# Fitting a minibinder to a Bacillus YopX domain protein

The surface that this binder covers on its target, a YopX domain-containing protein from Bacillus, is a stretch of largely hydrophobic strand residues bordered by polar and charged side chains. The binder, 64 residues long, meets it mainly with three strands of its own. Every structure and outcome here is computed by a structure prediction model, and none is measured in a laboratory.

Target sequence: MNTAYRVWDGEQMHYWDDPGMSLEIIGTHWFLRHMDSKGHKNLIAESHEEGTALMWGTGIRLPGQLIDPEKCIYAPGKMIYESDLILRFDYNPDVYMKDKFIGEVKMIEGSWCVVNDKEEISVLLFSETAEDALLGNIHENVTEKEGAQ

Starting binder: SLEIMTEEEFEEFIDRYEDKGYDVELIFRAPMLDDDGNPFNVYLFDVEDADGNFVKQDVVFVAA

The predicted pose of the binder on its target:
Amino acid sequence: MNTAYRVWDGEQMHYWDDPGMSLEIIGTHWFLRHMDSKGHKNLIAESHEEGTALMWGTGIRLPGQLIDPEKCIYAPGKMIYESDLILRFDYNPDVYMKDKFIGEVKMIEGSWCVVNDKEEISVLLFSETAEDALLGNIHENVTEKEGAQ
Amino acid sequence: SLEIMTEEEFEEFIDRYEDKGYDVELIFRAPMLDDDGNPFNVYLFDVEDADGNFVKQDVVFVAA
């Protein structure tokens, strides 16, 4: 079971593996707390606050970086999370009208997908023919134009 | 392989759309590194016709 998560608190992103992270889920509500070195839990964000978001890790990683070619040792690639923005190059462009596009990672009908609603593209995140680059996510990389009005 | 344009080439690329009567709207910009570690920007923009109808999105790479 993949238990990786991150939380946008409206200002900062917090990851499950940051020191002292504690996530509590009660029904449809969640509470993110930081446990300090003295064992005190301090609330960071919770689901009722406007502008917060809980995002699941997909369990799918970008390709690792080769660090020792003789032993074929790779550094692990970054995990892809819900709401990540992905630049996808597909070596099989006949599936799409475009050889490249930018999409958001979403769960669609039980599968992680890369989605661009304006171009009407929805494809599985896992692909043996595509190359992906992580550009950021919808919370941290929003342009000021999208925030206006 | 990536075809990275200069800022001047990007302005000319945008001008080409506008000269044809399209309206171009920047949606997203993100920095990236090429294979040599040199920075560049990924731009995503919408193209609209003169009536304001969505035509397409386009992705281009521009030298930082």

At the start, binder F28, A30, M32 and V42 gather around target L135, while binder L44 and V59 rest on target I102. Binder F61 lies against target L87, F89 and K100, and binder D46, F54 and Q57 face target N116, K118 and E119. Each trial makes substitutions in the working design, the best binder up to that point.

## Trial 1

What follows from I27H, V42L and D46I?

The set is predicted to be strongly deleterious and is discarded. Beforehand, binder V42 packs against target L135, D46 forms a salt bridge with target K118, and I27 only grazes the target. The variant has no reliable placement. Isoleucine cannot pair with lysine's charge, which may matter, but no substitution is tested alone.

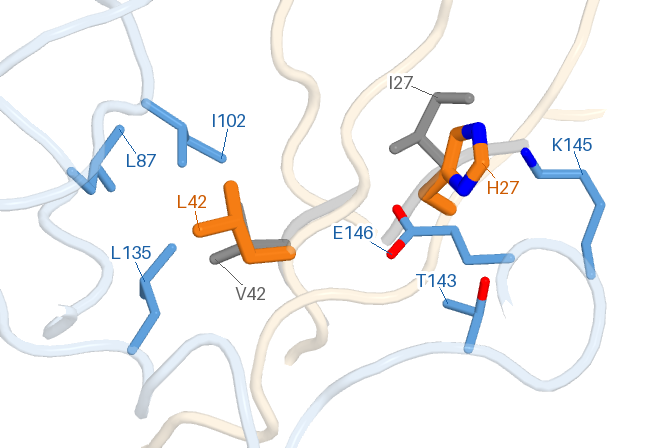
I27H and V42L on the earlier design's pose near target L135 and T143, with old side chains gray, new ones orange and target residues blue. In every panel, a dashed line is a polar contact in that particular model; a bond that most other predictions lack is treated as absent in the text.

## Trial 2

How does the binder fare with E25Q, L26Y and Q57R?

It is far less likely to bind, by the model, so the working design stands. Binder Q57 hydrogen-bonds to target N116 and the backbones of K98 and E119, whereas E25 and L26 merely brush target K145. No convincing complex forms after the change, perhaps because the longer arginine cannot reproduce glutamine's bonding geometry.

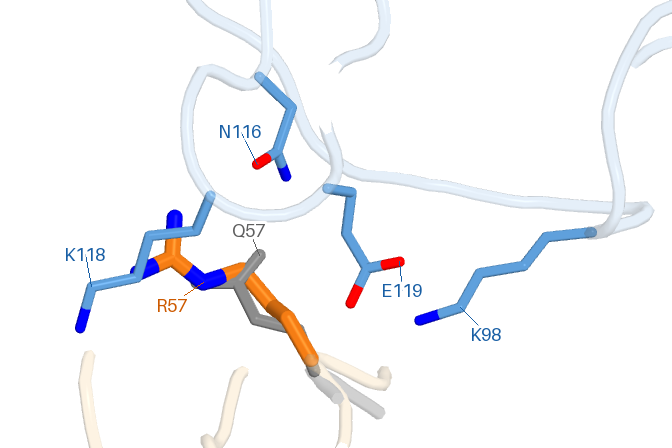
Q57R laid onto the earlier pose beside target K98, N116, K118 and E119.

## Trial 3

What is the effect of R29N, F54A and D58S?

They are expected to hurt badly and are dropped. Binder R29 and D58 have little or no contact, but the loop residue F54 lies against target K118. An aromatic ring can cover lysine's hydrocarbon stem as alanine cannot, a possible reason why the model no longer settles on a pose.

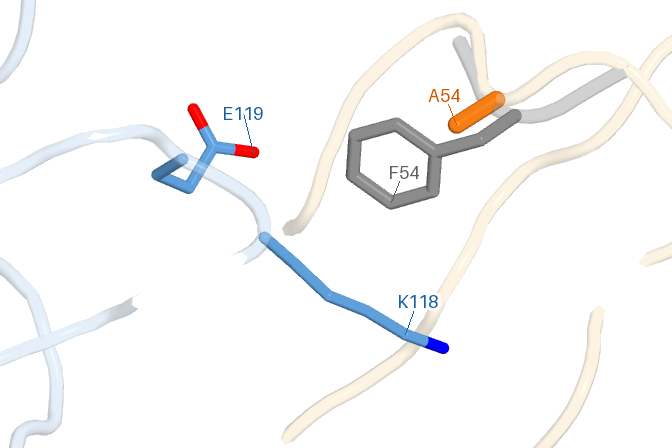
F54A laid onto the earlier pose beside target K118 and E119.

## Trial 4

Suppose the binder takes I27N, L44F and F61W. What happens?

The combination is predicted to be highly deleterious and is set aside. It enlarges both binder L44, on target I102, and binder F61, on target L87, F89 and K100, while making the peripheral position 27 polar. Crowding is plausible, though the resulting pose is too uncertain to show it.

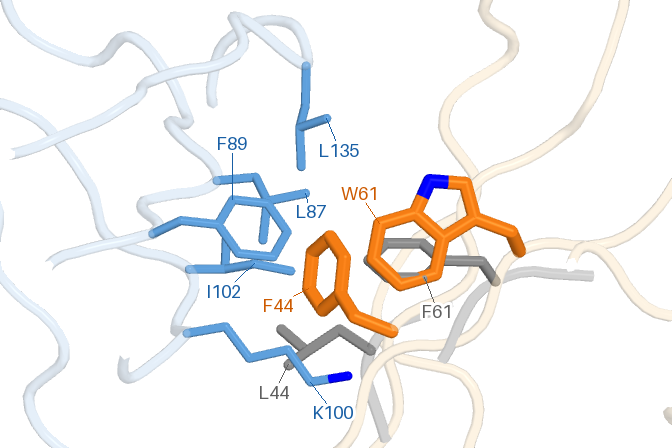
F61W and L44F with target L87, F89, K100 and I102.

## Trial 5

Where do I27M, Q57D and F61K lead?

This variant is much less likely to bind, by the model, and is not kept. It cannot be placed with confidence. Aspartate shortens binder Q57 and brings negative charge toward target E119, while lysine at 61 replaces a ring on hydrophobic target L87 and F89 with a charge near K100. Either could be costly.

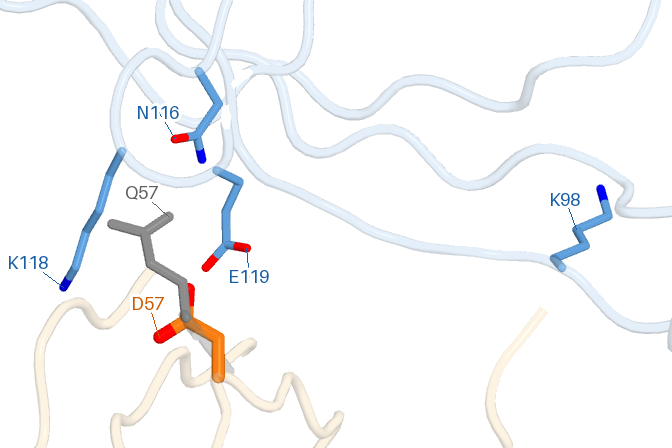
Q57D with target K98, N116, K118 and E119.

## Trial 6

What do L26A and L44F do together?

The pair is expected to hurt, so the starting binder remains the working design. Binder F44 still rests on target I102, and A26 gives up a faint contact with target K145, but the whole pose shifts. Binder D58 gains a salt bridge to target K98, and V59 reaches target F101. In exchange, binder F28 leaves target L135, M32 leaves A133, and Q57 loses its bond to the K98 backbone. The gains apparently do not cover the losses.

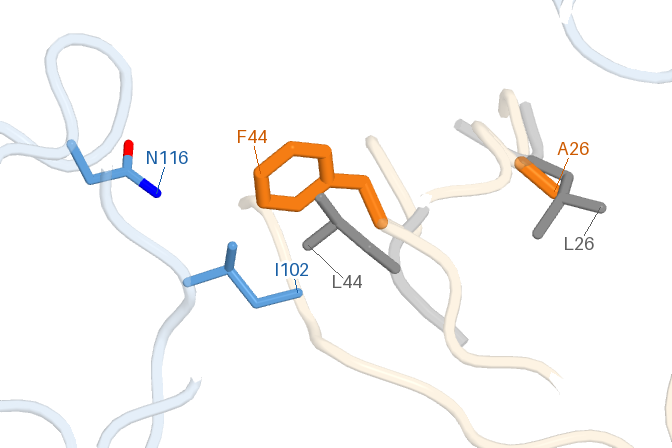
L44F and L26A with target I102 and N116.

## Trial 7

How do M32Q and F54Y change the prediction?

They are predicted to be beneficial, and both enter the working design. Binder M32 packs on target A133 and L135; glutamine keeps the L135 contact and hydrogen-bonds to the backbone of target L134. Binder Y54 still covers target K118, and its hydroxyl bonds to E119. Binder Q57 loses its bond to the target K98 backbone. Each substitution adds a polar partner while retaining packing, which may explain the gain, though their shares are unknown.

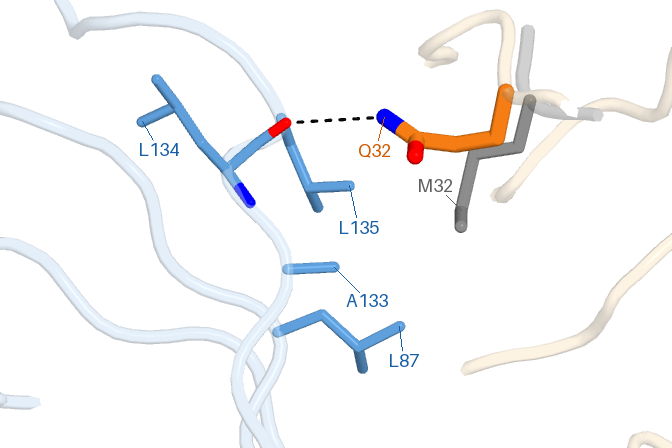
M32Q with target A133, L134 and L135.

## Trial 8

What comes of K20Q and D23E?

The pair is predicted to be neutral and is not carried forward. Binder positions 20, in the helix, and 23, in the first strand, make no lasting target contact before or after, which fits the result.

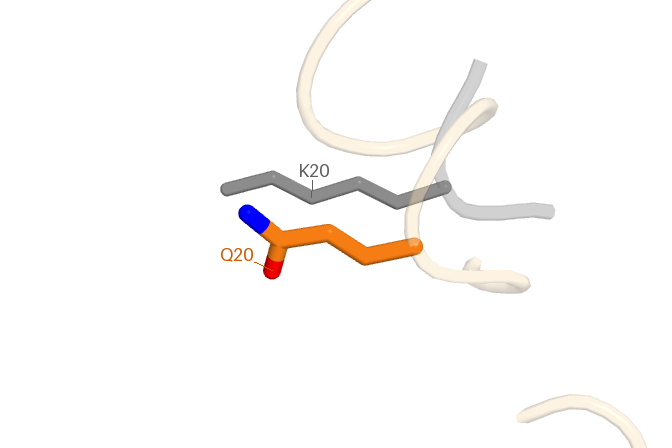
K20Q, with no target residue near enough to draw.

## Trial 9

How does the working design respond to L44F, K56F and V59L?

It is about as likely to bind as before, by the model, and the substitutions are not adopted. Binder F44 keeps target I102, and position 56 still only skims target E119. Binder L59 adds target L87 and F101 to valine's contacts with K100 and I102, without a net gain. F44 is evidently tolerable here, so its ring alone may not explain trials 4 and 6.

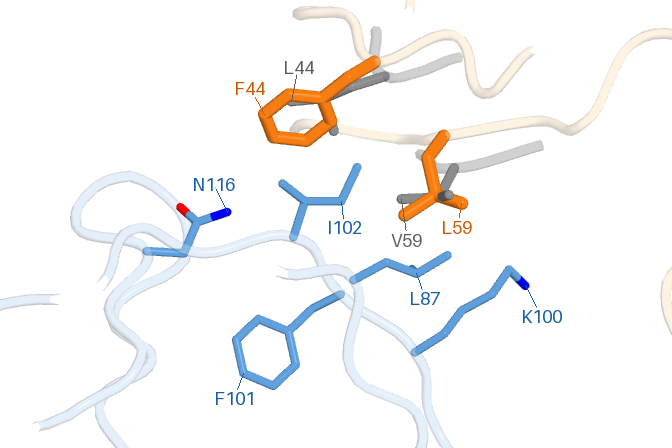
V59L and L44F with target L87, K100, F101 and I102.

## Trial 10

What results from E3P, D19A and F28L?

The set is expected to help and joins the working design. Binder positions 3 and 19 have no steady target contact in either form. Binder F28 packs on target L85, L135 and N141, and leucine trades L135 for I102. The smaller, branched side chain may fit this hydrophobic patch better, although the other substitutions could act through the binder's own fold.

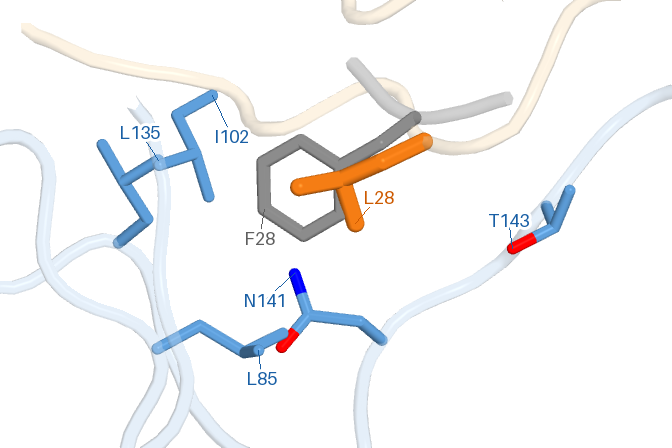
F28L with target L85, I102, L135 and N141.

## Trial 11

What happens with L26F, I27H and K56Q?

Together they are predicted to be severely deleterious, and none is retained. Binder F26 and Q56 remain marginal contacts. Binder I27 hydrogen-bonds to target T143 through backbone, and H27 keeps that link, with a backbone-to-backbone bond. Elsewhere, binder Q32 loses its bond to the target L134 backbone. That loss may contribute, but the contacts hardly explain so large a drop.

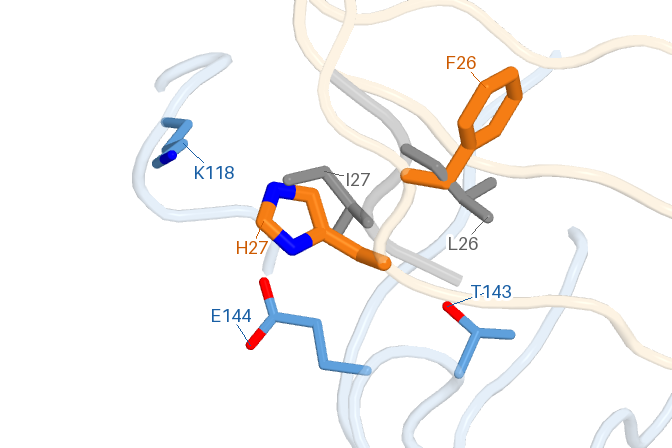
I27H and L26F with target K118, T143 and E144.

## Trial 12

What is the outcome of I27L, F40Y and D58E?

The variant is more likely to bind, by the model, and becomes the working design. Binder L27 gives up the backbone bond to target T143, and none of the substituted residues touches the target consistently. Binder D46 now packs against target K118 in addition to its salt bridge. The benefit may therefore be indirect, and it cannot be assigned to one substitution.

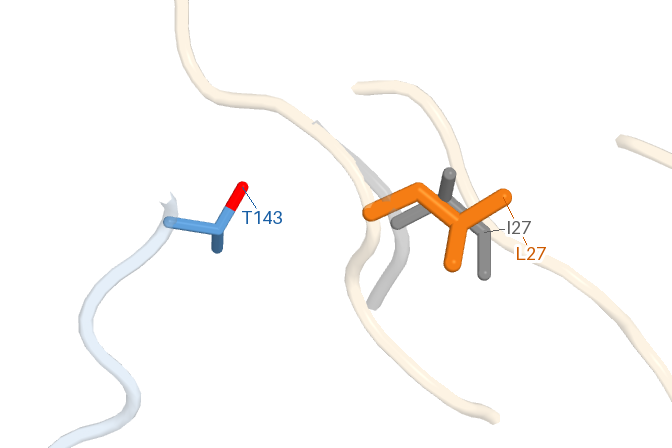
I27L beside target T143.

## Trial 13

How do Q32F, D46W and Q57K affect the binder?

They are expected to hurt greatly, and the working design is unchanged. Phenylalanine lacks the amide with which binder Q32 bonds to target L134, tryptophan cannot replace the salt bridge from D46 to target K118, and lysine only partly mimics the hydrogen bonding of Q57 around target N116 and E119. With all these polar residues altered at once, the model finds no dependable pose.

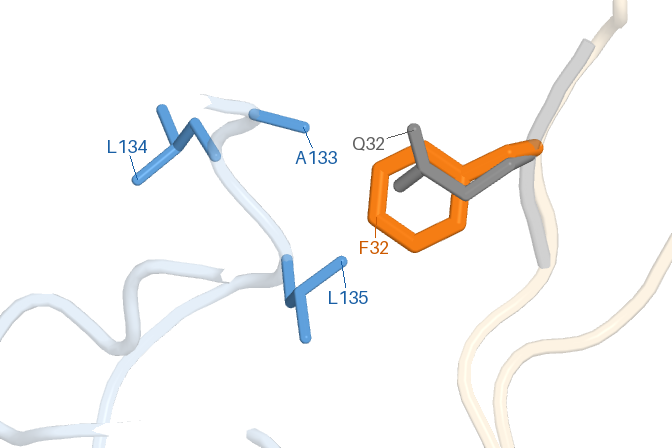
Q32F laid onto the earlier pose beside target A133, L134 and L135.

## Trial 14

What do L27V and V47I bring?

The prediction is neutral, so neither is kept. Binder V27 brushes target E144 and K145, where leucine has no steady contact, and position 47 stays out of the interface. These conservative swaps seem too peripheral to matter.

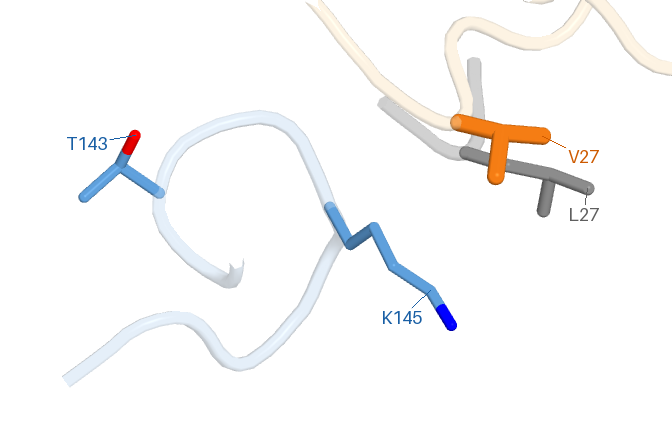
L27V with target T143 and K145.

## Trial 15

What if L27V is paired with D23E?

This pair is expected neither to help nor to hurt, and is left behind. Binder position 23 still has no target partner, while V27 gains a backbone hydrogen bond to target T143. As trial 12 also suggests, that bond seems to count for little.

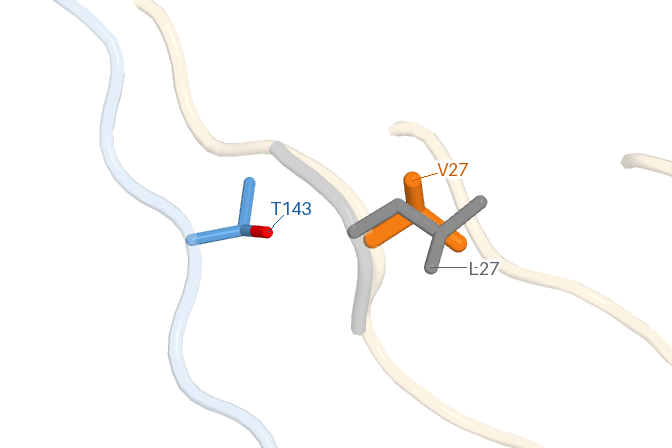
L27V beside target T143.

## Trial 16

Where do Y54S and V59W leave the binder?

It is far less likely to bind, by the model, and both are discarded. Serine has a hydroxyl but lacks the ring and reach with which binder Y54 engages target K118 and E119. Tryptophan may overfill the space by target K100 and I102 that takes valine or leucine at binder position 59. No trustworthy pose emerges to tell these explanations apart.

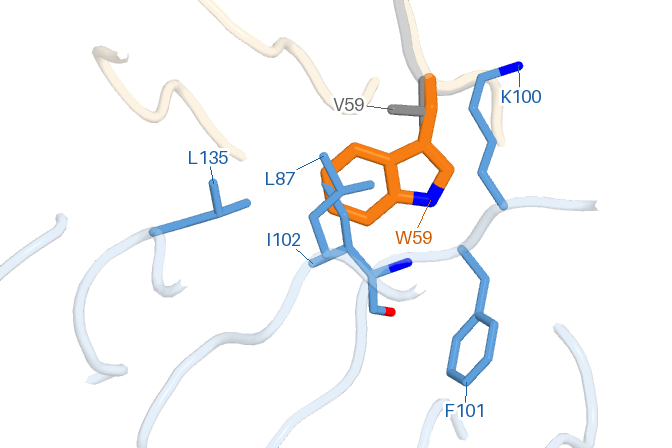
V59W laid onto the earlier pose beside target L87, K100, F101 and I102.

## Trial 17

What follows from L27V with F45L?

The pair is predicted to be neutral, and the working design stands. Binder V27 grazes target K145, and position 45 has no steady contact either way. Binder D46 loses its packing on target K118 without a clear penalty, so that contact alone may not explain trial 12.

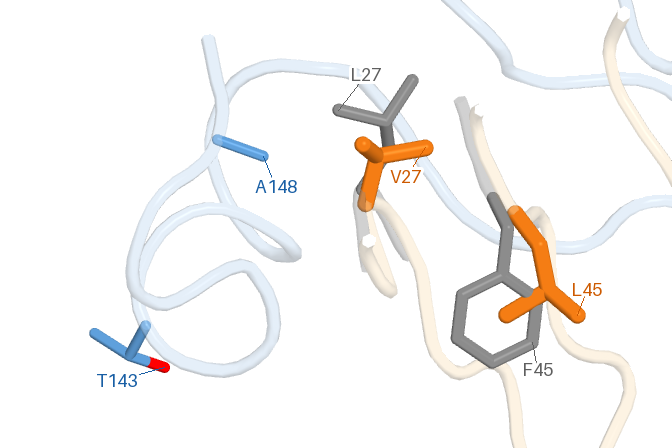
L27V and F45L with target T143 and A148.

## The design and its target

The best design comes from trial 12 and carries E3P, D19A, I27L, F28L, M32Q, F40Y, F54Y and D58E. By the model, it is far more likely to bind than the starting binder, and its interface is confidently predicted.

Final binder: SLPIMTEEEFEEFIDRYEAKGYDVELLLRAPQLDDDGNPYNVYLFDVEDADGNYVKQEVVFVAA

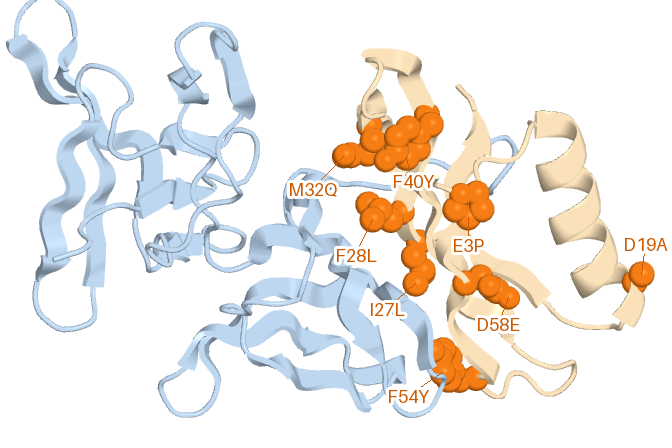
The final complex, with the target pale blue, the binder pale orange and side chains that differ from the start as orange spheres.

The predictions favor a hydrophobic center built from modest side chains: binder L28 on target L85 and I102, A30 and V42 on L135, and L44 and V59 on I102. Binder F61 and L2 extend this cover to target F89. Larger residues at 44 and 59 bring no predicted gain, although F44 and L59 are tolerated together.

Around that center, the predictions favor well-matched polar groups: glutamine at binder position 32 for the target L134 backbone, aspartate at 46 for K118, tyrosine at 54 for K118 and E119, and glutamine at 57 for N116 and E119. Peripheral position 27 accepts leucine or valine.

They disfavor variants that remove the acid at 46 or the ring at 54, put a charge at 57 or 61, or place tryptophan at 59 or 61. Each of those substitutions comes with others, so these cautions are inferences from combinations.